# Designing a minibinder against a DUF551 domain-containing protein

The target is a DUF551 domain-containing protein from Enterobacteriaceae.

Target sequence: MVQEMIMEWVKCSERMPEIRKTVIGWNGYGVRQCVYTRNDYAKTQKGREPRFETVTWIWHGVTHWMPLPEPPTE

Starting binder sequence: GKEYDYDVSVLRDGNNLIAMLNRVSEKSIDSKSPLVVTFSKKDIEKAERKIREFAKKEGKMSEKEIEELIDNFEKQVEDLLN

Modelled complex:
């Protein structure tokens, strides 16, 4: 029996995802898949802070995230 | 100093890697990536050459800054492949 999962937005102000975790983000305008990550090798303190990135840019202004759904079990 | 410093961020996308260069300062990272390079692990050296060319030509980076950037790139690639 597969129990339905309730997917809820998590506020970034309350809790951030784990580092290098792929999630779904919301920035007030759009919903996108992104990665919450950190560049440990960055030369500045700001550059070493965790942030959300898409495959083509650093995504500022993300206020909510949720986990990706698990793949189908079949 | 230069107008901008640059950092590189590397992500994995399926069988490819994606390197993004972003302008940075002490207080901000620009969202738009002026150079995005998609490459496979067989093309790491080609990706490095593209990053060096950008860093020198468009980024106006010193040789020391470029080597630090490439070292950063290589370490991130290694982490993703291991």
């Amino acid at each position: 029996m597969v129990q339905e999962m309730i997917m809820e937005w998590v506020k970034c102000s309350e809790r951030m995802p784990e580092i290098r975790k792929t999630v779904i983000g919301w920035n007030g305008y759009g919903v996108r898949q992104c990665v919450y990550t950190r560049n440990d090798y960055a030369k500045t303190q700001k550059g070493r802070e965790p942030r959300f990135e898409t495959v083509t840019w650093i995504w500022h202004g993300v206020t909510h995230w949720m986990p990706l759904p698990e793949p189908p079990t079949e | 100093g230069k107008e901008y410093d640059y950092d590189v961020s590397v992500l994995r996308d399926g069988n490819n890697l994606i390197a993004m260069l972003n302008r940075v300062s002490e207080k901000s990272i620009d969202s738009k990536s002026p150079l995005v390079v998609t490459f496979s692990k067989k093309d790491i050296e080609k990706a490095e050459r593209k990053i060096r060319e950008f860093a020198k030509k468009e980024g106006k980076m010193s040789e020391k800054e470029i080597e630090e950037l490439i070292d950063n790139f290589e370490k991130q690639v290694e982490d993703l492949l291991n």

Every structure and binding outcome here is predicted from a computed model of the interface, and none is measured.

## Trial 1: p.Val8Asn

Introducing p.Val8Asn into the binder lowers its predicted affinity for the target. Position 8 lies in the binder's first strand. Neither design docks reliably, so contacts cannot explain the loss. Valine generally suits a strand better than asparagine does, which may contribute. The starting design remains the incumbent, the best design so far and the base for the next mutation.

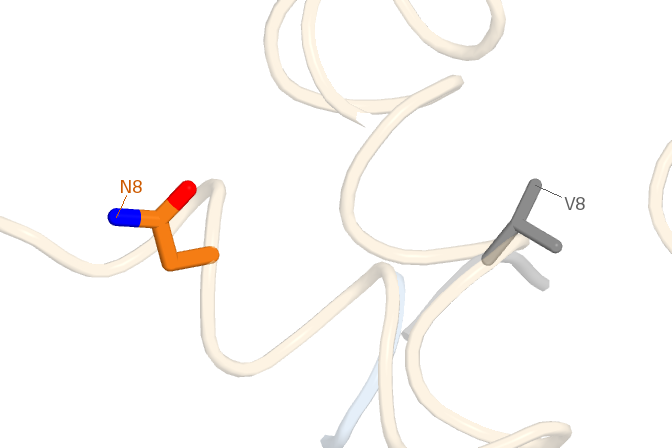
The p.Val8Asn site, with the old binder overlaid on the new pose, shows the old side chain in gray and the new in orange, while target residues, blue in close-ups, are too distant to appear. Only one of the repeated predictions is pictured each time, with dashes for its possible hydrogen bonds; a bond that most other predictions lack is treated as absent in the text.

## Trial 2: p.Asp5Glu

Here p.Asp5Glu keeps predicted binding about steady. The mutation lengthens a side chain in the first strand by one methylene while preserving its negative charge. The binder's placement is uncertain with either residue, and this conservative change is not kept.

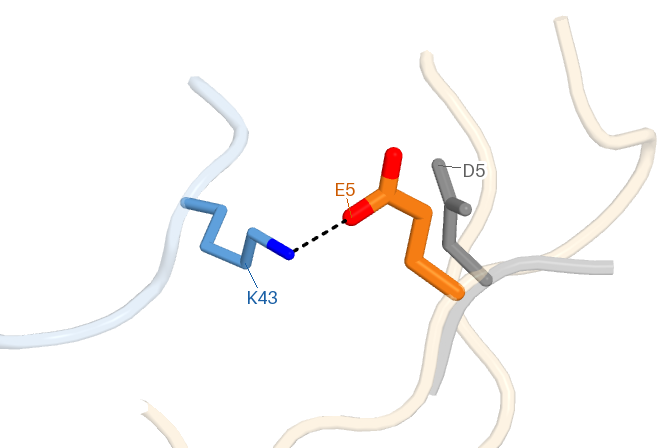
The p.Asp5Glu mutation is shown with target Lys43.

## Trial 3: p.Val8Ser

When p.Val8Ser is introduced into the incumbent, modelled binding to the target declines. Again there is no dependable complex to inspect. Serine, like asparagine, is polar and lacks valine's branch at the beta carbon, so it may support the first strand less well. Valine stays.

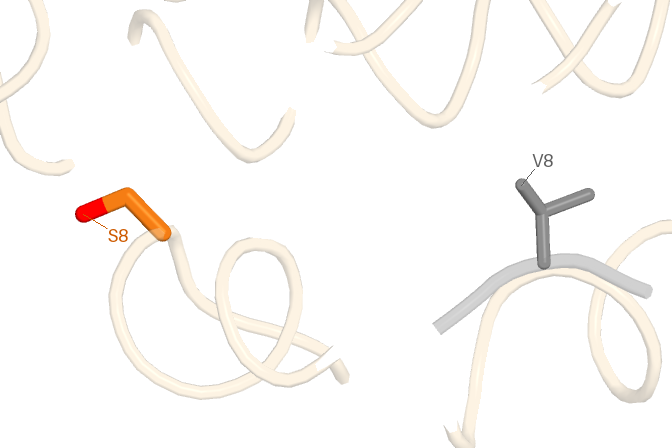
The p.Val8Ser site appears with the old binder overlaid on the new pose and no target residue near enough to draw.

## Trial 4: p.Val8Phe

Next to the incumbent, the p.Val8Phe variant is predicted to bind the target worse. Its docking is also unresolved, and it is discarded. Phenylalanine is hydrophobic, so added polarity cannot account for all three losses at this position. Valine's compact, beta-branched shape is a plausible common explanation, although no contacts confirm it.

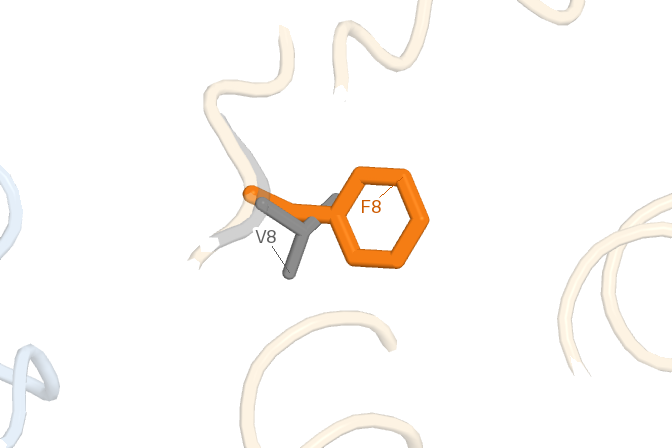
The p.Val8Phe mutation is shown with no target residue within drawing range.

## Trial 5: p.Gln76Thr

With p.Gln76Thr, the binder is expected to bind the target much as before. In the second helix, one neutral polar side chain gives way to a shorter one. Neither version settles into a trustworthy position on the target, and the incumbent is unchanged.

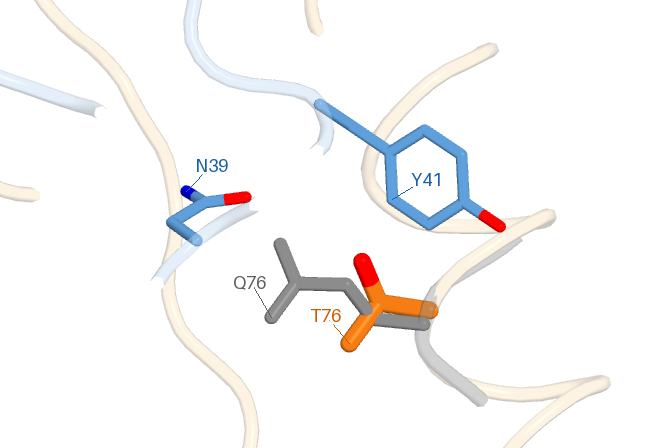
The p.Gln76Thr mutation is shown with target Asn39 and Tyr41.

## Trial 6: p.Ser33Ala

Introducing p.Ser33Ala into the binder leaves its computed affinity about the same. The mutation removes a hydroxyl from a loop and is not adopted. Because the binding mode is undefined both before and after, this result says little about what the position could do in a formed interface.

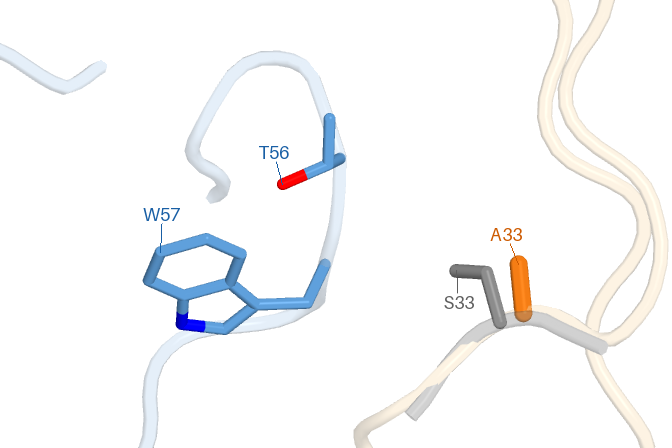
The p.Ser33Ala mutation is shown with target Thr56 and Trp57.

## Trial 7: p.Leu11Tyr

Here p.Leu11Tyr lowers predicted binding. An aliphatic side chain in the first strand becomes a larger aromatic one with a polar tip. The ring may be harder to accommodate, but neither model is secure enough to show why. Leucine is retained.

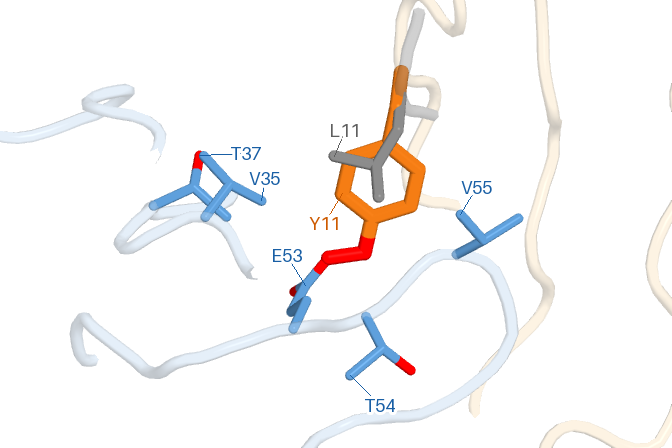
The p.Leu11Tyr mutation is shown with target Val35, Thr37, Glu53, Thr54 and Val55.

## Trial 8: p.Met20Lys

When p.Met20Lys is introduced into the incumbent, predicted binding to the target improves greatly. With methionine at this position in the second strand, the binder has no reliable placement; with lysine, a defined interface appears. Binder Lys20 forms a salt bridge with target Glu53, donates hydrogen bonds to the backbone of target Thr54 and Trp57, and rests against target Val55 and Thr56.

Both residues are long and flexible, but lysine ends in a positively charged amino group. That group suits a patch offering a carboxylate and backbone carbonyl oxygens, and it probably anchors the binder in one orientation. The variant becomes the incumbent.

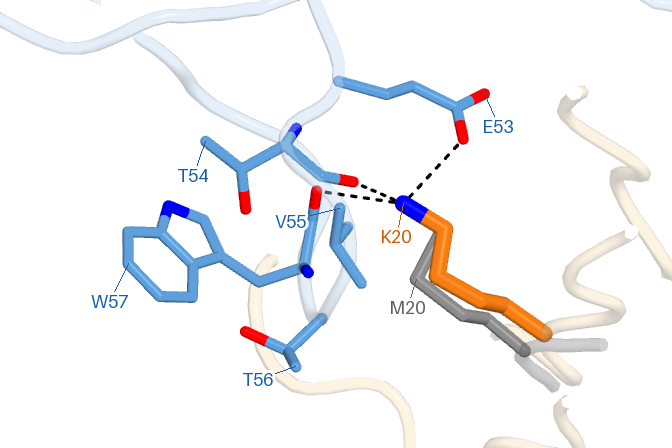
The p.Met20Lys mutation is shown with target Glu53, Thr54, Val55, Thr56 and Trp57.

## Trial 9: p.Lys20Tyr

Next to the incumbent, the p.Lys20Tyr variant is predicted to bind the target far worse. The salt bridge to target Glu53 is no longer possible, and the binder loses its well-defined placement. Tyrosine can donate a hydrogen bond, but its neutral hydroxyl on a rigid ring seems a poor substitute for a charged group on a flexible chain. Binder Lys20 stays.

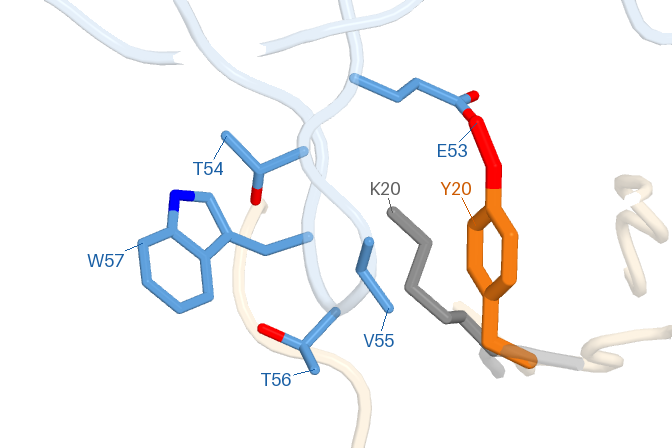
The p.Lys20Tyr mutation is shown with the target stretch from Glu53 to Trp57.

## Trial 10: p.Leu11Val

With p.Leu11Val, the model suggests the binder may well bind the target just as before. Binder Leu11 lies against target Val35, Thr37 and Glu53, whereas the shorter valine reaches only Val35. Meanwhile, binder Lys20 gains packing against target Glu53, which may offset the loss. With no clear advantage, the mutation is not carried forward.

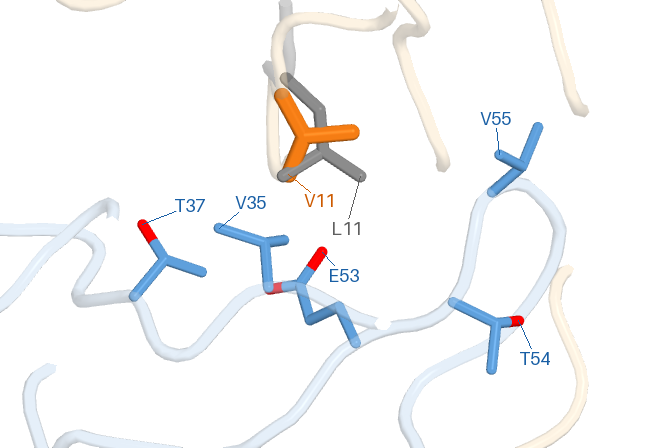
The p.Leu11Val mutation is shown with target Val35, Thr37, Glu53, Thr54 and Val55.

## Trial 11: p.Gln76Phe

Introducing p.Gln76Phe into the binder raises its predicted affinity for the target. In the second helix, binder Gln76 hydrogen-bonds to target Asn39 and sits against both Asn39 and Tyr41. Phenylalanine gives up the hydrogen bond but keeps both neighbors. Elsewhere, binder Asp7 gains a hydrogen bond to the backbone of target Lys43, and binder Ile29 meets target Gly47.

An aromatic ring plausibly makes a better partner for target Tyr41, while a surface hydrogen bond can be worth little because water competes for it. The gain may reflect both local packing and the new contacts farther away. The incumbent now carries p.Met20Lys/p.Gln76Phe.

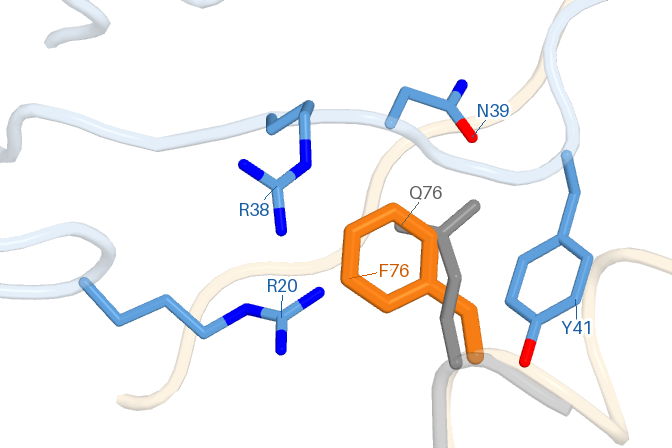
The p.Gln76Phe mutation is shown with target Arg20, Arg38, Asn39 and Tyr41.

## Trial 12: p.Lys75Phe

Here p.Lys75Phe sharply lowers modelled binding. Binder Lys75, also in the second helix, leans on target Tyr41, but phenylalanine only grazes it. The binder shifts, losing the hydrogen bond from its Asp7 to the backbone of target Lys43. Its Leu11 also parts from target Glu53, and its Ile29 from target Gly47.

Neighboring helix residues point about 100 degrees apart, so a ring that suits one position need not suit the next. Lysine's flexible chain may follow the tyrosine surface in a way that phenylalanine cannot from here. The mutation is dropped.

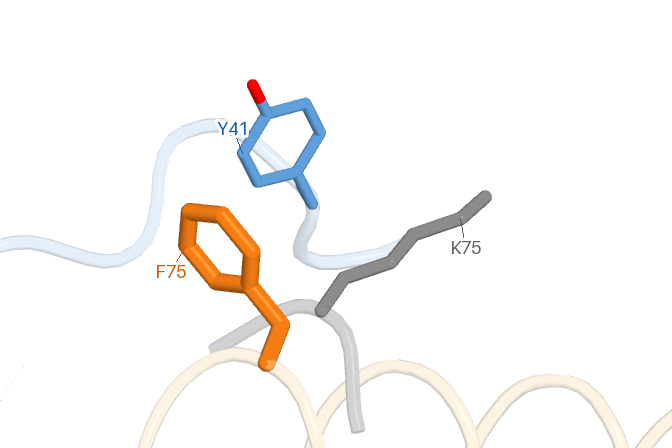
The p.Lys75Phe mutation is shown with target Tyr41.

## Trial 13: p.Leu11Val

When p.Leu11Val is introduced into the present incumbent, predicted binding declines steeply. Binder Leu11 touches target Val35 and Glu53, but with valine the complex can no longer be modelled with confidence. Leucine stays.

The same mutation is roughly neutral in trial 10, where the only difference in sequence is glutamine at binder position 76. Perhaps the arrangement with phenylalanine there depends more on leucine's reach, though the contacts do not establish this. Tolerance seen in one background needs retesting in another.

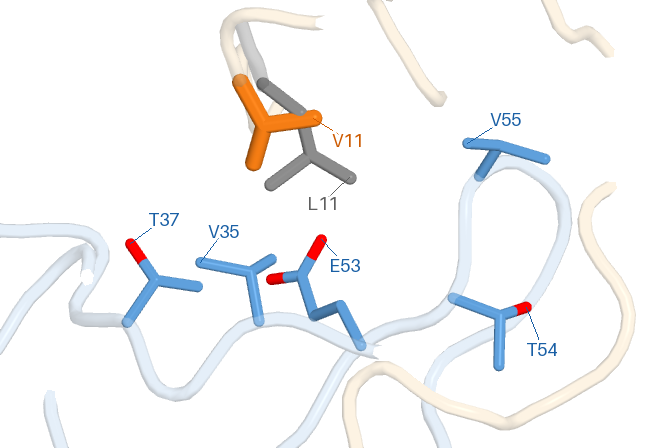
The p.Leu11Val variant is overlaid on the earlier design's pose, with target Val35, Thr37, Glu53, Thr54 and Val55.

## Trial 14: p.Leu11Phe

Next to the incumbent, the p.Leu11Phe variant is computed to bind the target far worse. Phenylalanine preserves leucine's contact with target Val35 but loses the one with Glu53. Binder Lys20 gains packing on target Glu53, and binder Ser33 gains a main-chain hydrogen bond with the backbone of target Thr56, yet these do not rescue the design.

Both a smaller and a larger hydrophobic residue fare badly in this background, which suggests that shape matters more than hydrophobicity alone. The incumbent stands.

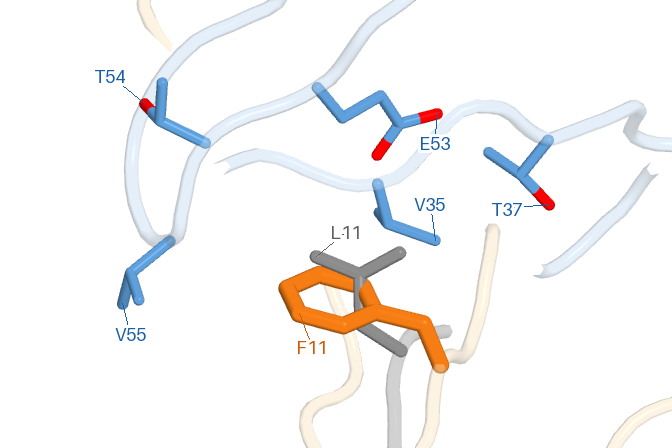
The p.Leu11Phe mutation is shown with target Val35, Thr37, Glu53, Thr54 and Val55.

## Trial 15: p.Asn22His

With p.Asn22His, the binder is expected to bind the target more avidly. In the second strand, binder Asn22 contacts target Ile58, while histidine reaches both Ile58 and Trp57. A binder loop gives up some contacts: its Ile29 loses packing on target Lys46 and a backbone hydrogen bond to target His60, and its Ser31 loses a hydrogen bond to the backbone of target Ile58.

Histidine remains polar but offers a flat ring to these large, mostly nonpolar side chains, and that broader contact apparently outweighs the losses. The mutation joins the incumbent.

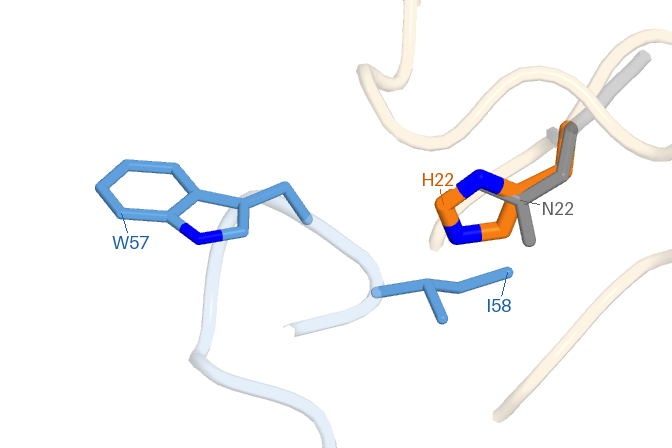
The p.Asn22His mutation is shown with target Trp57 and Ile58.

## Trial 16: p.Lys20Tyr

Introducing p.Lys20Tyr into this binder greatly lowers its predicted affinity. This time the binder stays docked, with the tyrosine hydrogen-bonding to target Glu53 and lying against Glu53 and Thr56. However, lysine's salt bridge is gone, along with its hydrogen bond to the backbone of target Thr54 and its contact with target Val55.

The changes spread. Binder Ser9 switches its hydrogen bond from target Glu53 to Asn39, binder Leu11 leaves target Glu53, and binder His22 leaves target Trp57, although binder Ile29 picks up target Ile58. As in trial 9, a neutral donor seems unable to replace the charged anchor, and lysine is kept.

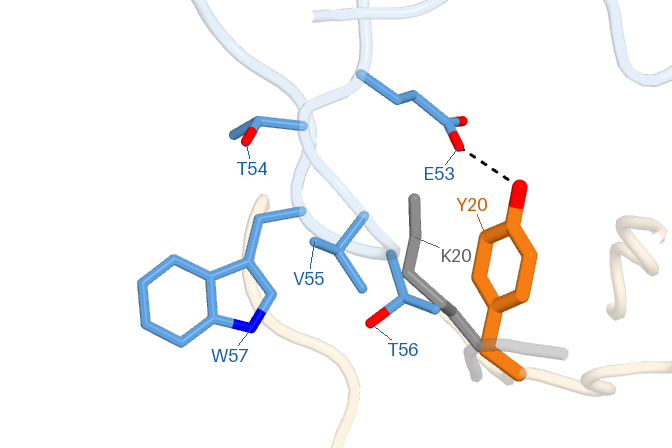
The p.Lys20Tyr mutation is shown with target Glu53, Thr54, Val55, Thr56 and Trp57.

## The final design: p.Met20Lys/p.Asn22His/p.Gln76Phe

The best design overall is the incumbent from trial 15. It is predicted to bind far better than the starting design, and its interface is modelled with confidence.

Final binder sequence: GKEYDYDVSVLRDGNNLIAKLHRVSEKSIDSKSPLVVTFSKKDIEKAERKIREFAKKEGKMSEKEIEELIDNFEKFVEDLLN

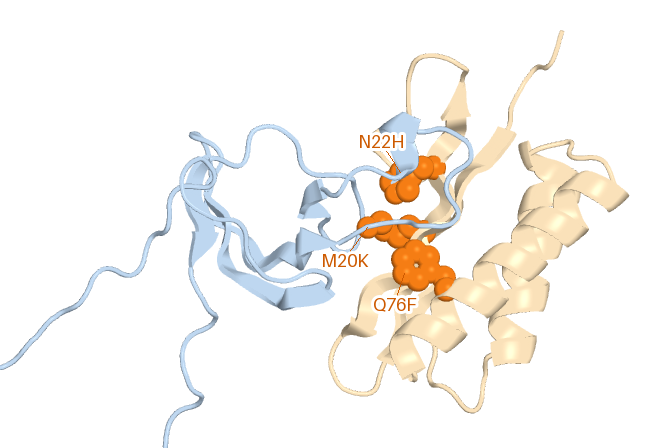
The whole complex shows the target in pale blue and the binder in pale orange, with the side chains of p.Met20Lys/p.Asn22His/p.Gln76Phe as orange spheres.

## What this target wants from a binder

Above all, the predictions favor lysine at binder position 20, where a long, positively charged side chain can pair with target Glu53 and hydrogen-bond to the nearby backbone. Around this anchor, they favor leucine at binder position 11, spanning target Val35 and Glu53, and a histidine ring at binder position 22, against target Trp57 and Ile58.

A second patch centers on target Asn39 and Tyr41. Here the models prefer aromatic Phe76 beside flexible Lys75 on the binder, whose Asn72 and Asp79 also meet target Tyr41. Further contacts include a salt bridge from binder Asp5 to target Lys43 and backbone pairing of binder Ser31 and Ser33 with target Ile58 and Thr56, though no trial on a docked design isolates their worth.

The predictions argue against neutral methionine or tyrosine at binder position 20, phenylalanine at 75, and aromatic residues at 11, where valine is also costly once binder Phe76 is present. They favor keeping binder Val8 as well, on the weaker evidence of designs with uncertain docking. Overall, they favor securing the charged anchor and adding rings only where these fit the target without disturbing the packing around it.